The starting design is a 125-residue nanobody that has no well-defined position on its target, a DNA-binding helix-turn-helix protein from Phascolarctobacterium. Nothing here is measured at the bench: structures and effects on binding all come from a model.

Target: MLLQIRKQRLLKGLTQEELSRRSKISKSIIIGLENGKITVTTTKTLVRIAEALECSISKFFYNQSLIY

Starting nanobody: QVQLVESGGGVVQPGRSLRLSCAASGSISNILVMGWYRQAPGKQRELVASIFTPSGEPNYADSVKGRFTISRDNSKNTMYLQMNSLKPEDTAVYYCYALEASVTDDIIELKPDYWGQGTQVTVSS

Co-folded model of the target and the binder:
Amino acid sequence: MLLQIRKQRLLKGLTQEELSRRSKISKSIIIGLENGKITVTTTKTLVRIAEALECSISKFFYNQSLIY
Amino acid sequence: QVQLVESGGGVVQPGRSLRLSCAASGSISNILVMGWYRQAPGKQRELVASIFTPSGEPNYADSVKGRFTISRDNSKNTMYLQMNSLKPEDTAVYYCYALEASVTDDIIELKPDYWGQGTQVTVSS
């Protein structure tokens, strides 16, 4: 299962570095959550990322493909 | 282990309604998302609707907004999809979907997804 953080980040036009700065979550954690290498995280981490993306945390749990 | 059983599919005329049900059983205490996906012949499986269980917040594909309503009865561990104003392009096999995630002391562990076997919905005149 992959959290849909990448989809939401790309919708806002942010790089992983920009998301890291806005959320105060390390870039390595963002990369690991996006590619599925990190499967254990905290509610606080996800809330910070969602706030930085100005989206609901629930948007991370829907598997929708991006249109090419 | 979580088991998902769909029901309510069938053949209907355009403009009519169907209600799908998905009963979840087994180790269901940590289901974080429940939802419906569909797959038409020759197409990829796509999200139709889902519920984020902690808040009850629904999410819908643009193609079904205003026509479909997702709901959940937590006391019965059953999710419903009310499908109104059905169109031929809604014809597909509909799959129930669940995501398990363990939440303990603000720690979230993401687990593999669960899928039902599917129920056929056919909309034709």
């Amino acid at each position: 299962m992959l959290l849909q953080i990448r989809k939401q980040r790309l919708l806002k036009g942010l790089t992983q570095e920009e998301l890291s700065r806005r959320s105060k979550i390390s870039k390595s954690i963002i990369i690991g959550l996006e590619n599925g290498k990190i499967t254990v995280t905290t509610t606080k981490t996800l809330v910070r990322i969602a706030e930085a993306l100005e989206c609901s945390i629930s948007k991370f749990f829907y598997n929708q493909s991006l249109i090419y | 282990q979580v088991q998902l059983v769909e029901s309510g599919g069938g053949v209907v005329q355009p403009g009519r309604s169907l209600r799908l049900s998905c009963a979840a059983s087994g180790s269901i205490s940590n289901i974080l998302v429940m939802g419906w996906y569909r797959q038409a012949p020759g197409k990829q499986r796509e999200l139709v609707a889902s519920i984020f269980t902690p808040s009850g917040e629904p999410n819908y594909a643009d193609s079904v907004k205003g026509r479909f309503t997702i709901s959940r009865d937590n006391s019965k561990n059953t999710m419903y999809l009310q499908m109104n104003s059905l169109k031929p392009e809604d014809t597909a096999v509909y799959y129930c979907y669940a995501l398990e995630a363990s939440v303990t002391d603000d720690i979230i562990e993401l687990k593999p997804d669960y899928w039902g076997q599917g129920t056929q919905v056919t909309v034709s005149s």

Residues are numbered sequentially along each chain, not by an antibody scheme. Every swap is in the nanobody and is made on the running best, initially the starting design.

Which way does S50L shift predicted affinity?

Prediction: Upward; affinity likely rises. The nanobody now takes a defined pose, with Leu50 of CDR2 against target Tyr62. Replacing a polar hydroxyl beside that ring may help it settle, though this does not show that leucine's bulk is required. S50L becomes the running best.

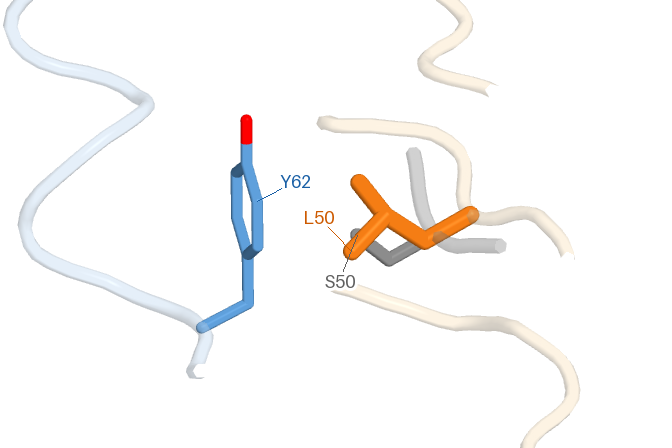
S50L near target Tyr62, with the old side chain gray, the new one orange and target residues blue. Each close-up shows one of several predicted models, with close polar atoms joined by dashes; the text counts only contacts that most of the models share.

Should L32P be considered a downgrade?

Prediction: Yes, a large one. Leu32 in CDR1 rests on target Phe61, but with proline the model cannot place the nanobody reliably. Proline restricts the backbone and offers less reach, so it may distort the loop or leave the ring uncovered. Leu32 stays.

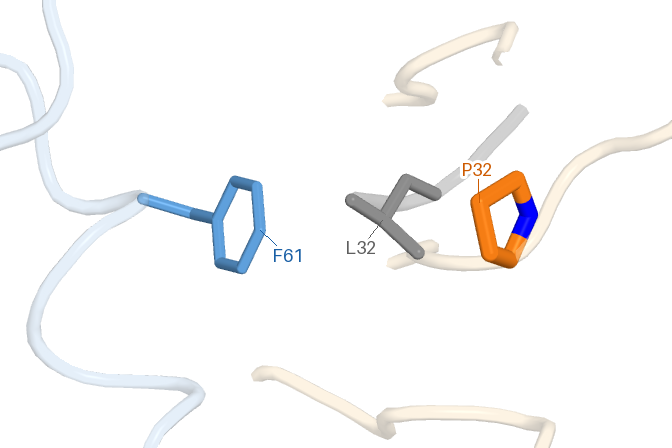
L32P beside target Phe61.

Is D106Q/I107N/L110T expected to bind more or less avidly than the running best?

Prediction: Far less avidly. In the running best's CDR3, Asp106 hydrogen-bonds to target Thr43, including backbone to backbone, and Ile107 grazes target Val40, Thr41 and Thr42. Leu110 lies against target Leu3 and pairs its backbone with target Thr39. The variant has no dependable pose and is dropped. Lost nonpolar contact may contribute, but no single swap can be blamed.

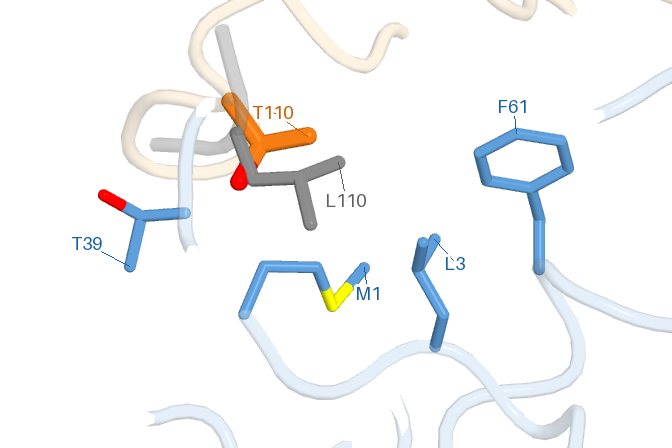
L110T with target Met1, Leu3, Thr39 and Phe61.

Does D113E leave predicted binding intact?

Prediction: Yes, essentially untouched. Asp113 in CDR3 only brushes target Met1. The longer glutamate presses against it and hydrogen-bonds to target Tyr68, which the nanobody's Trp115 now also contacts. These extra contacts at the ends of the target chain bring no clear gain, so Asp113 stays.

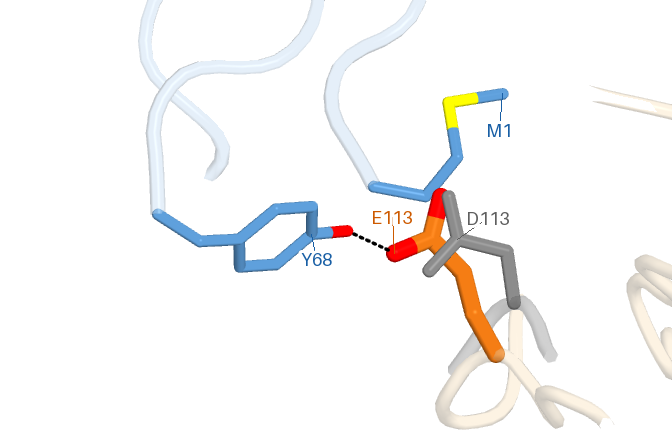
D113E with target Met1 and Tyr68.

In which direction does Y97K/L110D/K111D move predicted affinity?

Prediction: Sharply downward. Before these CDR3 swaps, Tyr97 lightly touches target Met1 and Phe61, Lys111 skims target Met1, and Leu110 covers target Leu3. Afterward the pose is uncertain. Charges replacing Tyr97 and Leu110 would plausibly be costly against nonpolar groups, though the three effects cannot be separated. None is kept.

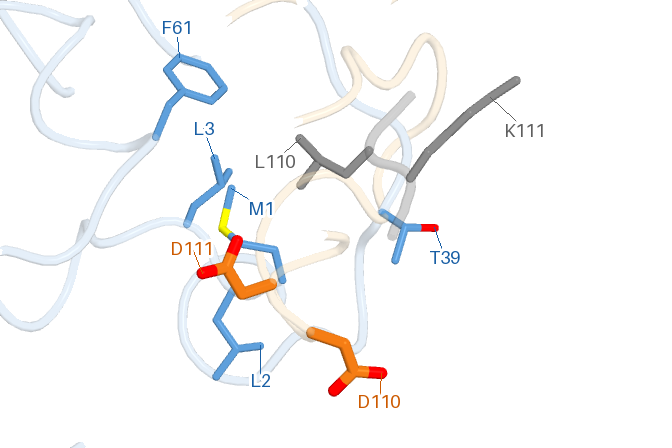
L110D/K111D, laid onto the earlier design's pose, with target Met1, Leu2, Leu3, Thr39 and Phe61.

Is L32M/L50G/I107T a step down from the running best?

Prediction: No, essentially a lateral move. Met32, flexible and nonpolar, covers target Phe61 as leucine does, and Thr107 keeps isoleucine's light contact with target Val40 to Thr42. Gly50 gives up most of the contact with target Tyr62, so a large side chain there seems dispensable, at least in this combination. The running best is unchanged.

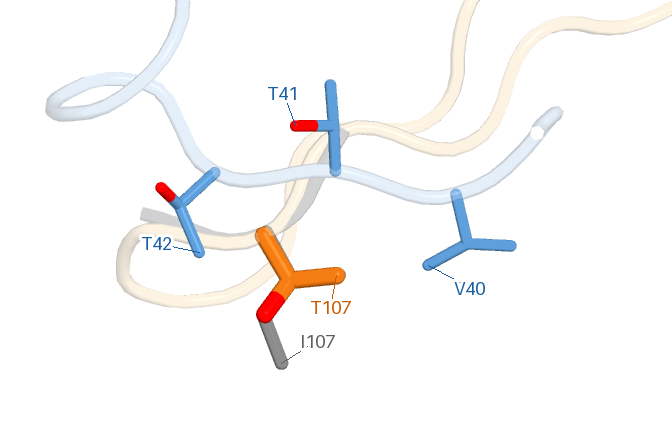
I107T along target Val40, Thr41 and Thr42.

Should we expect E57L to bind more or less avidly?

Prediction: Much less avidly. Glu57 in CDR2 hydrogen-bonds to target Ser58. Leucine's side chain cannot make such a bond, which may be why the variant finds no settled position. Glu57 stays.

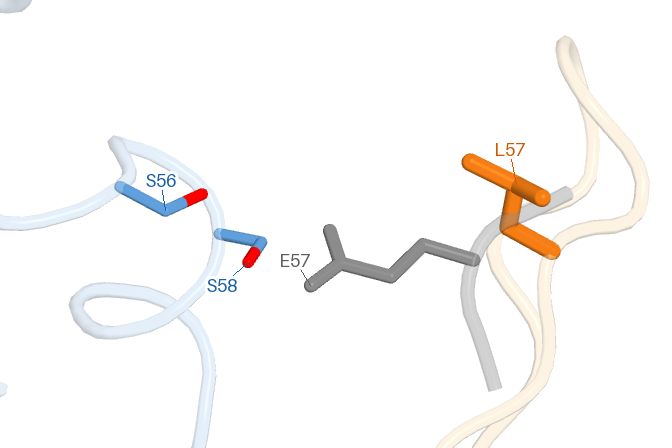
E57L near target Ser56 and Ser58.

Does predicted binding survive N59D/Y97D/I108L?

Prediction: Not intact; the swaps impair it. Asn59 in CDR2 sits against target Tyr62, and Tyr97 grazes target Met1 and Phe61. Ile108 in CDR3 pairs its backbone with target Thr41 and leans on target Thr43. The variant's pose is unresolved. Two new carboxylates near aromatic rings could be responsible, as could losing a β-branched residue suited to strand pairing. All three swaps are discarded.

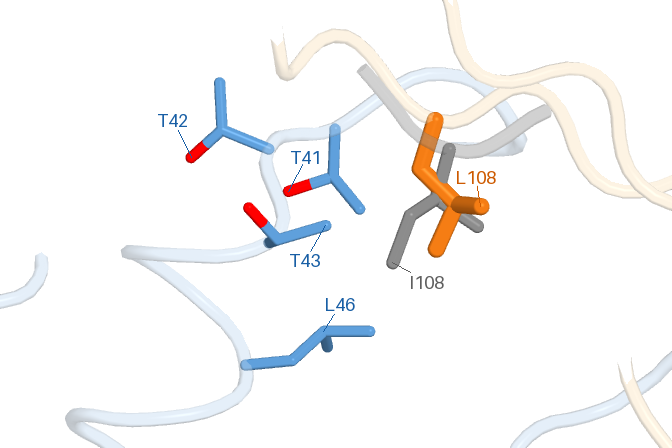
I108L with target Thr41, Thr42, Thr43 and Leu46.

Which way does N59W push predicted affinity?

Prediction: Steeply downward. Asn59 fits against target Tyr62, whereas tryptophan leaves the nanobody without a reliable placement. An aromatic neighbour does not guarantee useful stacking, and the indole may simply be too large here. Asn59 stays.

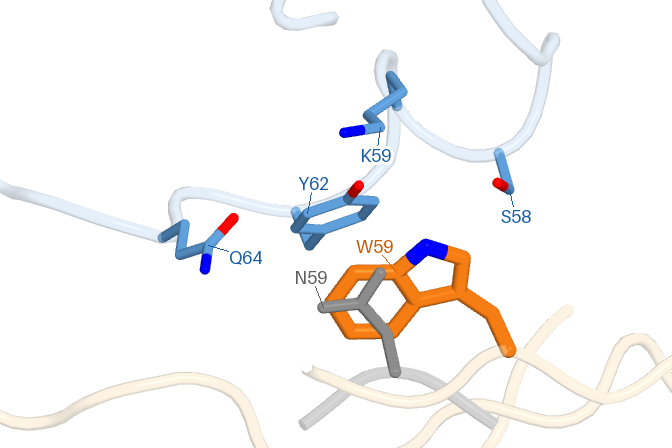
N59W among target Ser58, Lys59, Tyr62 and Gln64.

Would N59D/D106Y/K111R count as a downgrade?

Prediction: Yes, a severe one. The swaps alter Asn59 beside target Tyr62, Asp106 with its bonds to target Thr43, and Lys111 at the edge of target Met1. No clear pose remains, and the set is dropped. Both variants containing N59D fare poorly, but neither isolates it.

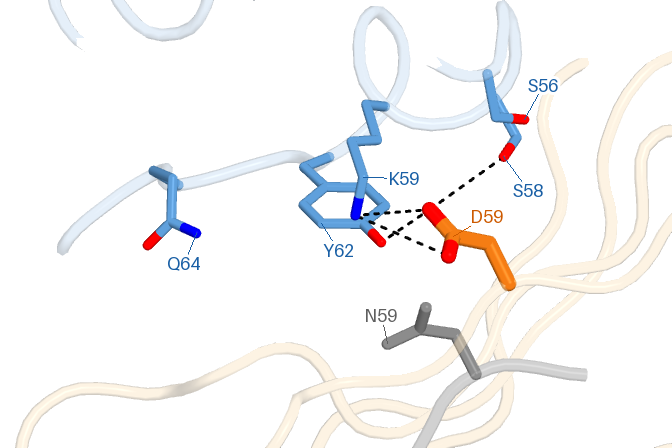
N59D with target Ser56, Ser58, Lys59, Tyr62 and Gln64.

Is V33L/E109R/P112G modelled to bind more or less avidly?

Prediction: Far more avidly. Leu33 in CDR1 meets target Phe61 as valine does, and Arg109 in CDR3 takes over glutamate's contact with target Val40. Gly112 brushes target Met1, where proline has no steady contact, while Ile108 loses its packing on target Thr43.

These small changes do not explain so large a gain. Longer reach, reversed charge or a freer backbone could each contribute. All three swaps join S50L in the running best.

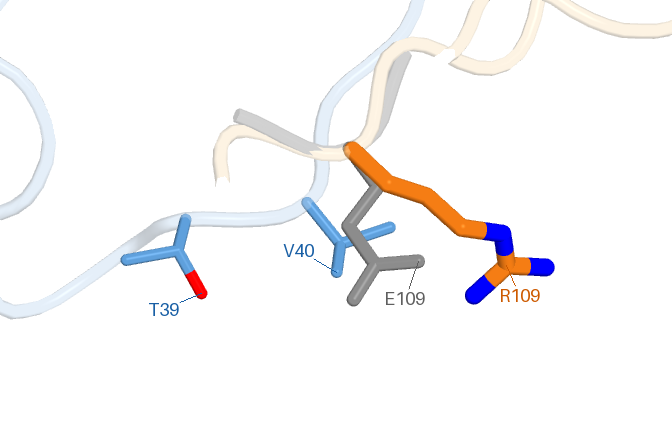
E109R beside target Thr39 and Val40.

Does D113V preserve predicted binding?

Prediction: No, it impairs binding. Asp113, which by now rests against target Met1, gives way to a valine that contacts target Leu2 instead. Since glutamate is tolerated, this CDR3 position may prefer an acidic or polar side chain. Asp113 stays.

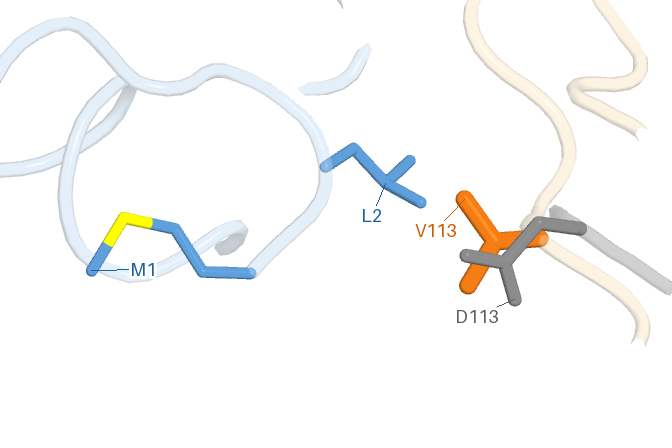
D113V with target Met1 and Leu2.

Where does L99F take predicted affinity?

Prediction: Upward. Leu99 in CDR3 contacts target Met1 and Phe61, while phenylalanine concentrates on target Phe61, plausibly a better match of ring against ring. Its neighbours adjust too: Leu33 gains target Tyr62, Phe52 trades target Tyr62 for Ile57, and Tyr97 hydrogen-bonds to the backbone of target Phe61. L99F is carried into the running best.

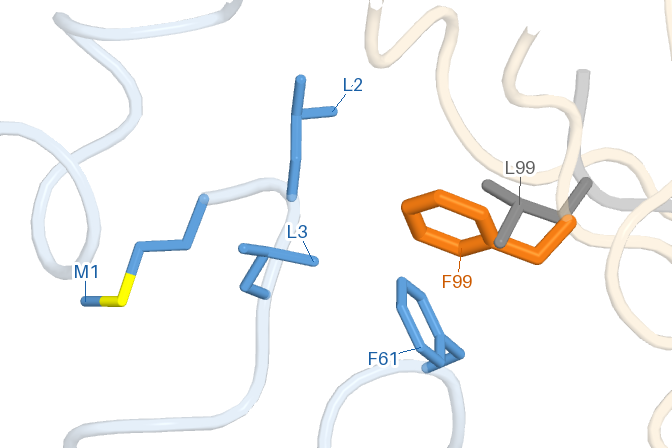
L99F with target Met1, Leu2, Leu3 and Phe61.

Should S55Y be considered a downgrade?

Prediction: Yes, a downgrade. Neither serine nor tyrosine at this CDR2 position holds a contact with the target. However, Leu33 shifts from target Tyr62 to Phe61, and Phe52 loses target Ile57, suggesting that the bulky ring acts indirectly through the loop. Ser55 stays.

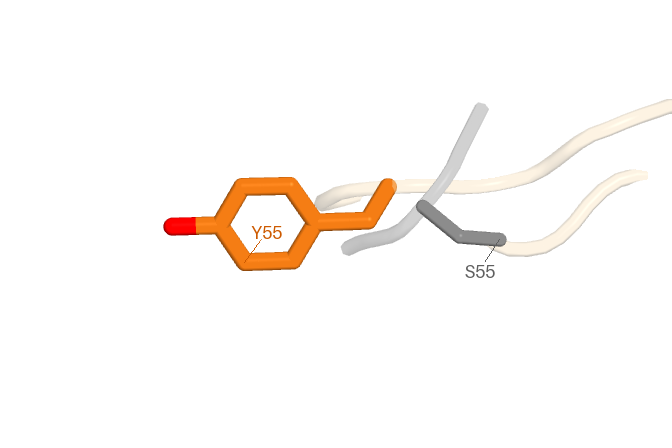
S55Y, with the old binder laid onto the new pose and no target residue close enough to draw.

Is P54L/S55Y/I107T expected to bind more or less avidly?

Prediction: Far less avidly. CDR2 positions 54 and 55 make no lasting target contact before or after, and Thr107 loses a faint touch on target Thr42. Leu33 and Phe52 shift just as with S55Y alone. The larger loss may reflect removing a proline that shapes CDR2, but P54L is not isolated. The set is dropped.

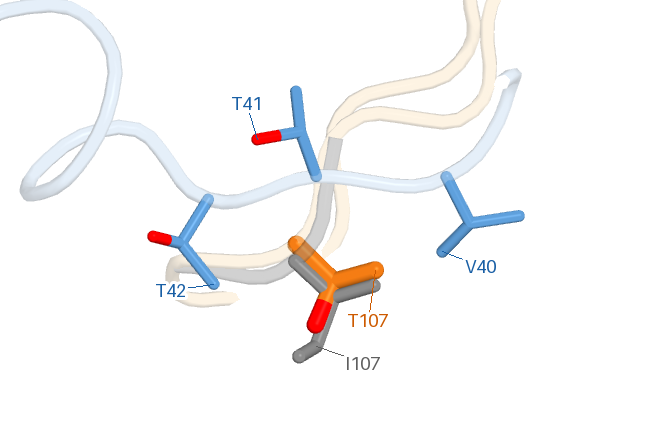
I107T beside target Val40, Thr41 and Thr42.

Does M34I leave predicted binding intact?

Prediction: No, it impairs binding badly. Position 34 in CDR1 has no steady target contact with either side chain. Yet Gln44 loses target Ile67, Tyr97 loses its bond to target Phe61, and Leu33 gains contact with that ring. This position usually faces the nanobody's core, so a branched replacement may disturb the binding face from beneath. Met34 stays.

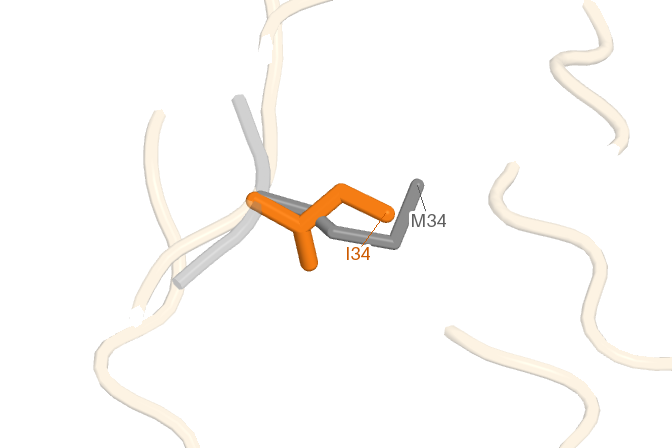
M34I, with the old binder laid onto the new pose and no target residue near enough to show.

Which way does I107T alone shift predicted affinity?

Prediction: Neither direction; affinity is likely unchanged. Ile107 skims target Val40, Thr41 and Thr42, and threonine still skims the first two. Both are β-branched, which may be enough for this lightly engaged CDR3 position. Ile107 stays.

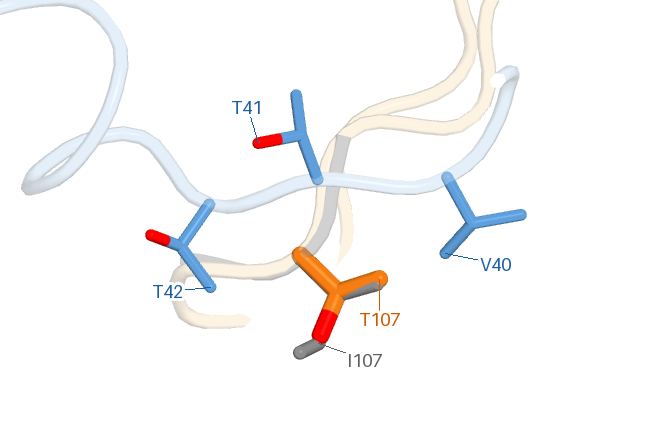
I107T next to target Val40, Thr41 and Thr42.

The overall best design is V33L/S50L/L99F/E109R/P112G. It has a confidently modelled interface and is predicted to bind far better than the start.

Final nanobody: QVQLVESGGGVVQPGRSLRLSCAASGSISNILLMGWYRQAPGKQRELVALIFTPSGEPNYADSVKGRFTISRDNSKNTMYLQMNSLKPEDTAVYYCYAFEASVTDDIIRLKGDYWGQGTQVTVSS

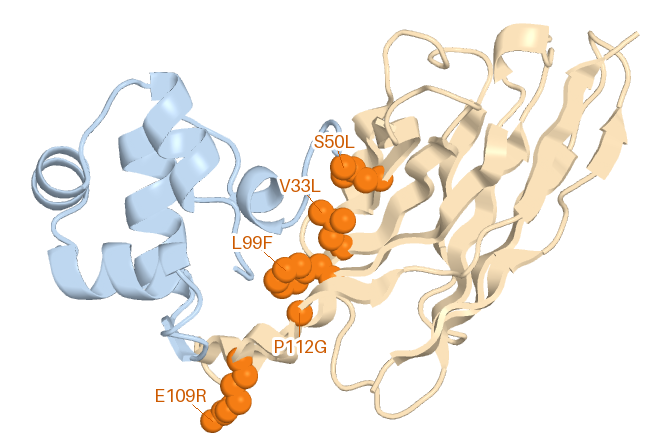
The whole final complex, with the target pale blue, the nanobody pale orange and side chains that differ from the start as orange spheres.

What does this target want? The predictions favor nonpolar and aromatic side chains around target Phe61 and Tyr62. The nanobody's Leu32, Phe52 and Phe99 meet the first ring, and its Leu33, Leu47, Leu50 and Tyr97 meet the second.

They also favor a strand-like CDR3, with the backbones of Asp106, Ile108 and Leu110 bonded to target Thr43, Thr41 and Thr39. Leu110 adds nonpolar cover for target Leu3, and Arg109 lies against target Val40. The framework holds the target's tail, Asn63 to Ile67, through hydrogen bonds from Tyr37, Gln44, Arg45 and Leu47 and packing from Trp115, though no trial swaps these residues.

On the nanobody, the predictions favor keeping Met34, a small residue at 55, and the polar Glu57, Asn59 and Asp113, although none is among the final design's main contacts. Threonine at 107 and glutamate at 113 are tolerated. The predictions argue against proline at 32, leucine at 57, tryptophan at 59 and valine at 113. Less certainly, because those swaps come only in groups, they also argue against charged residues at 97 and 110.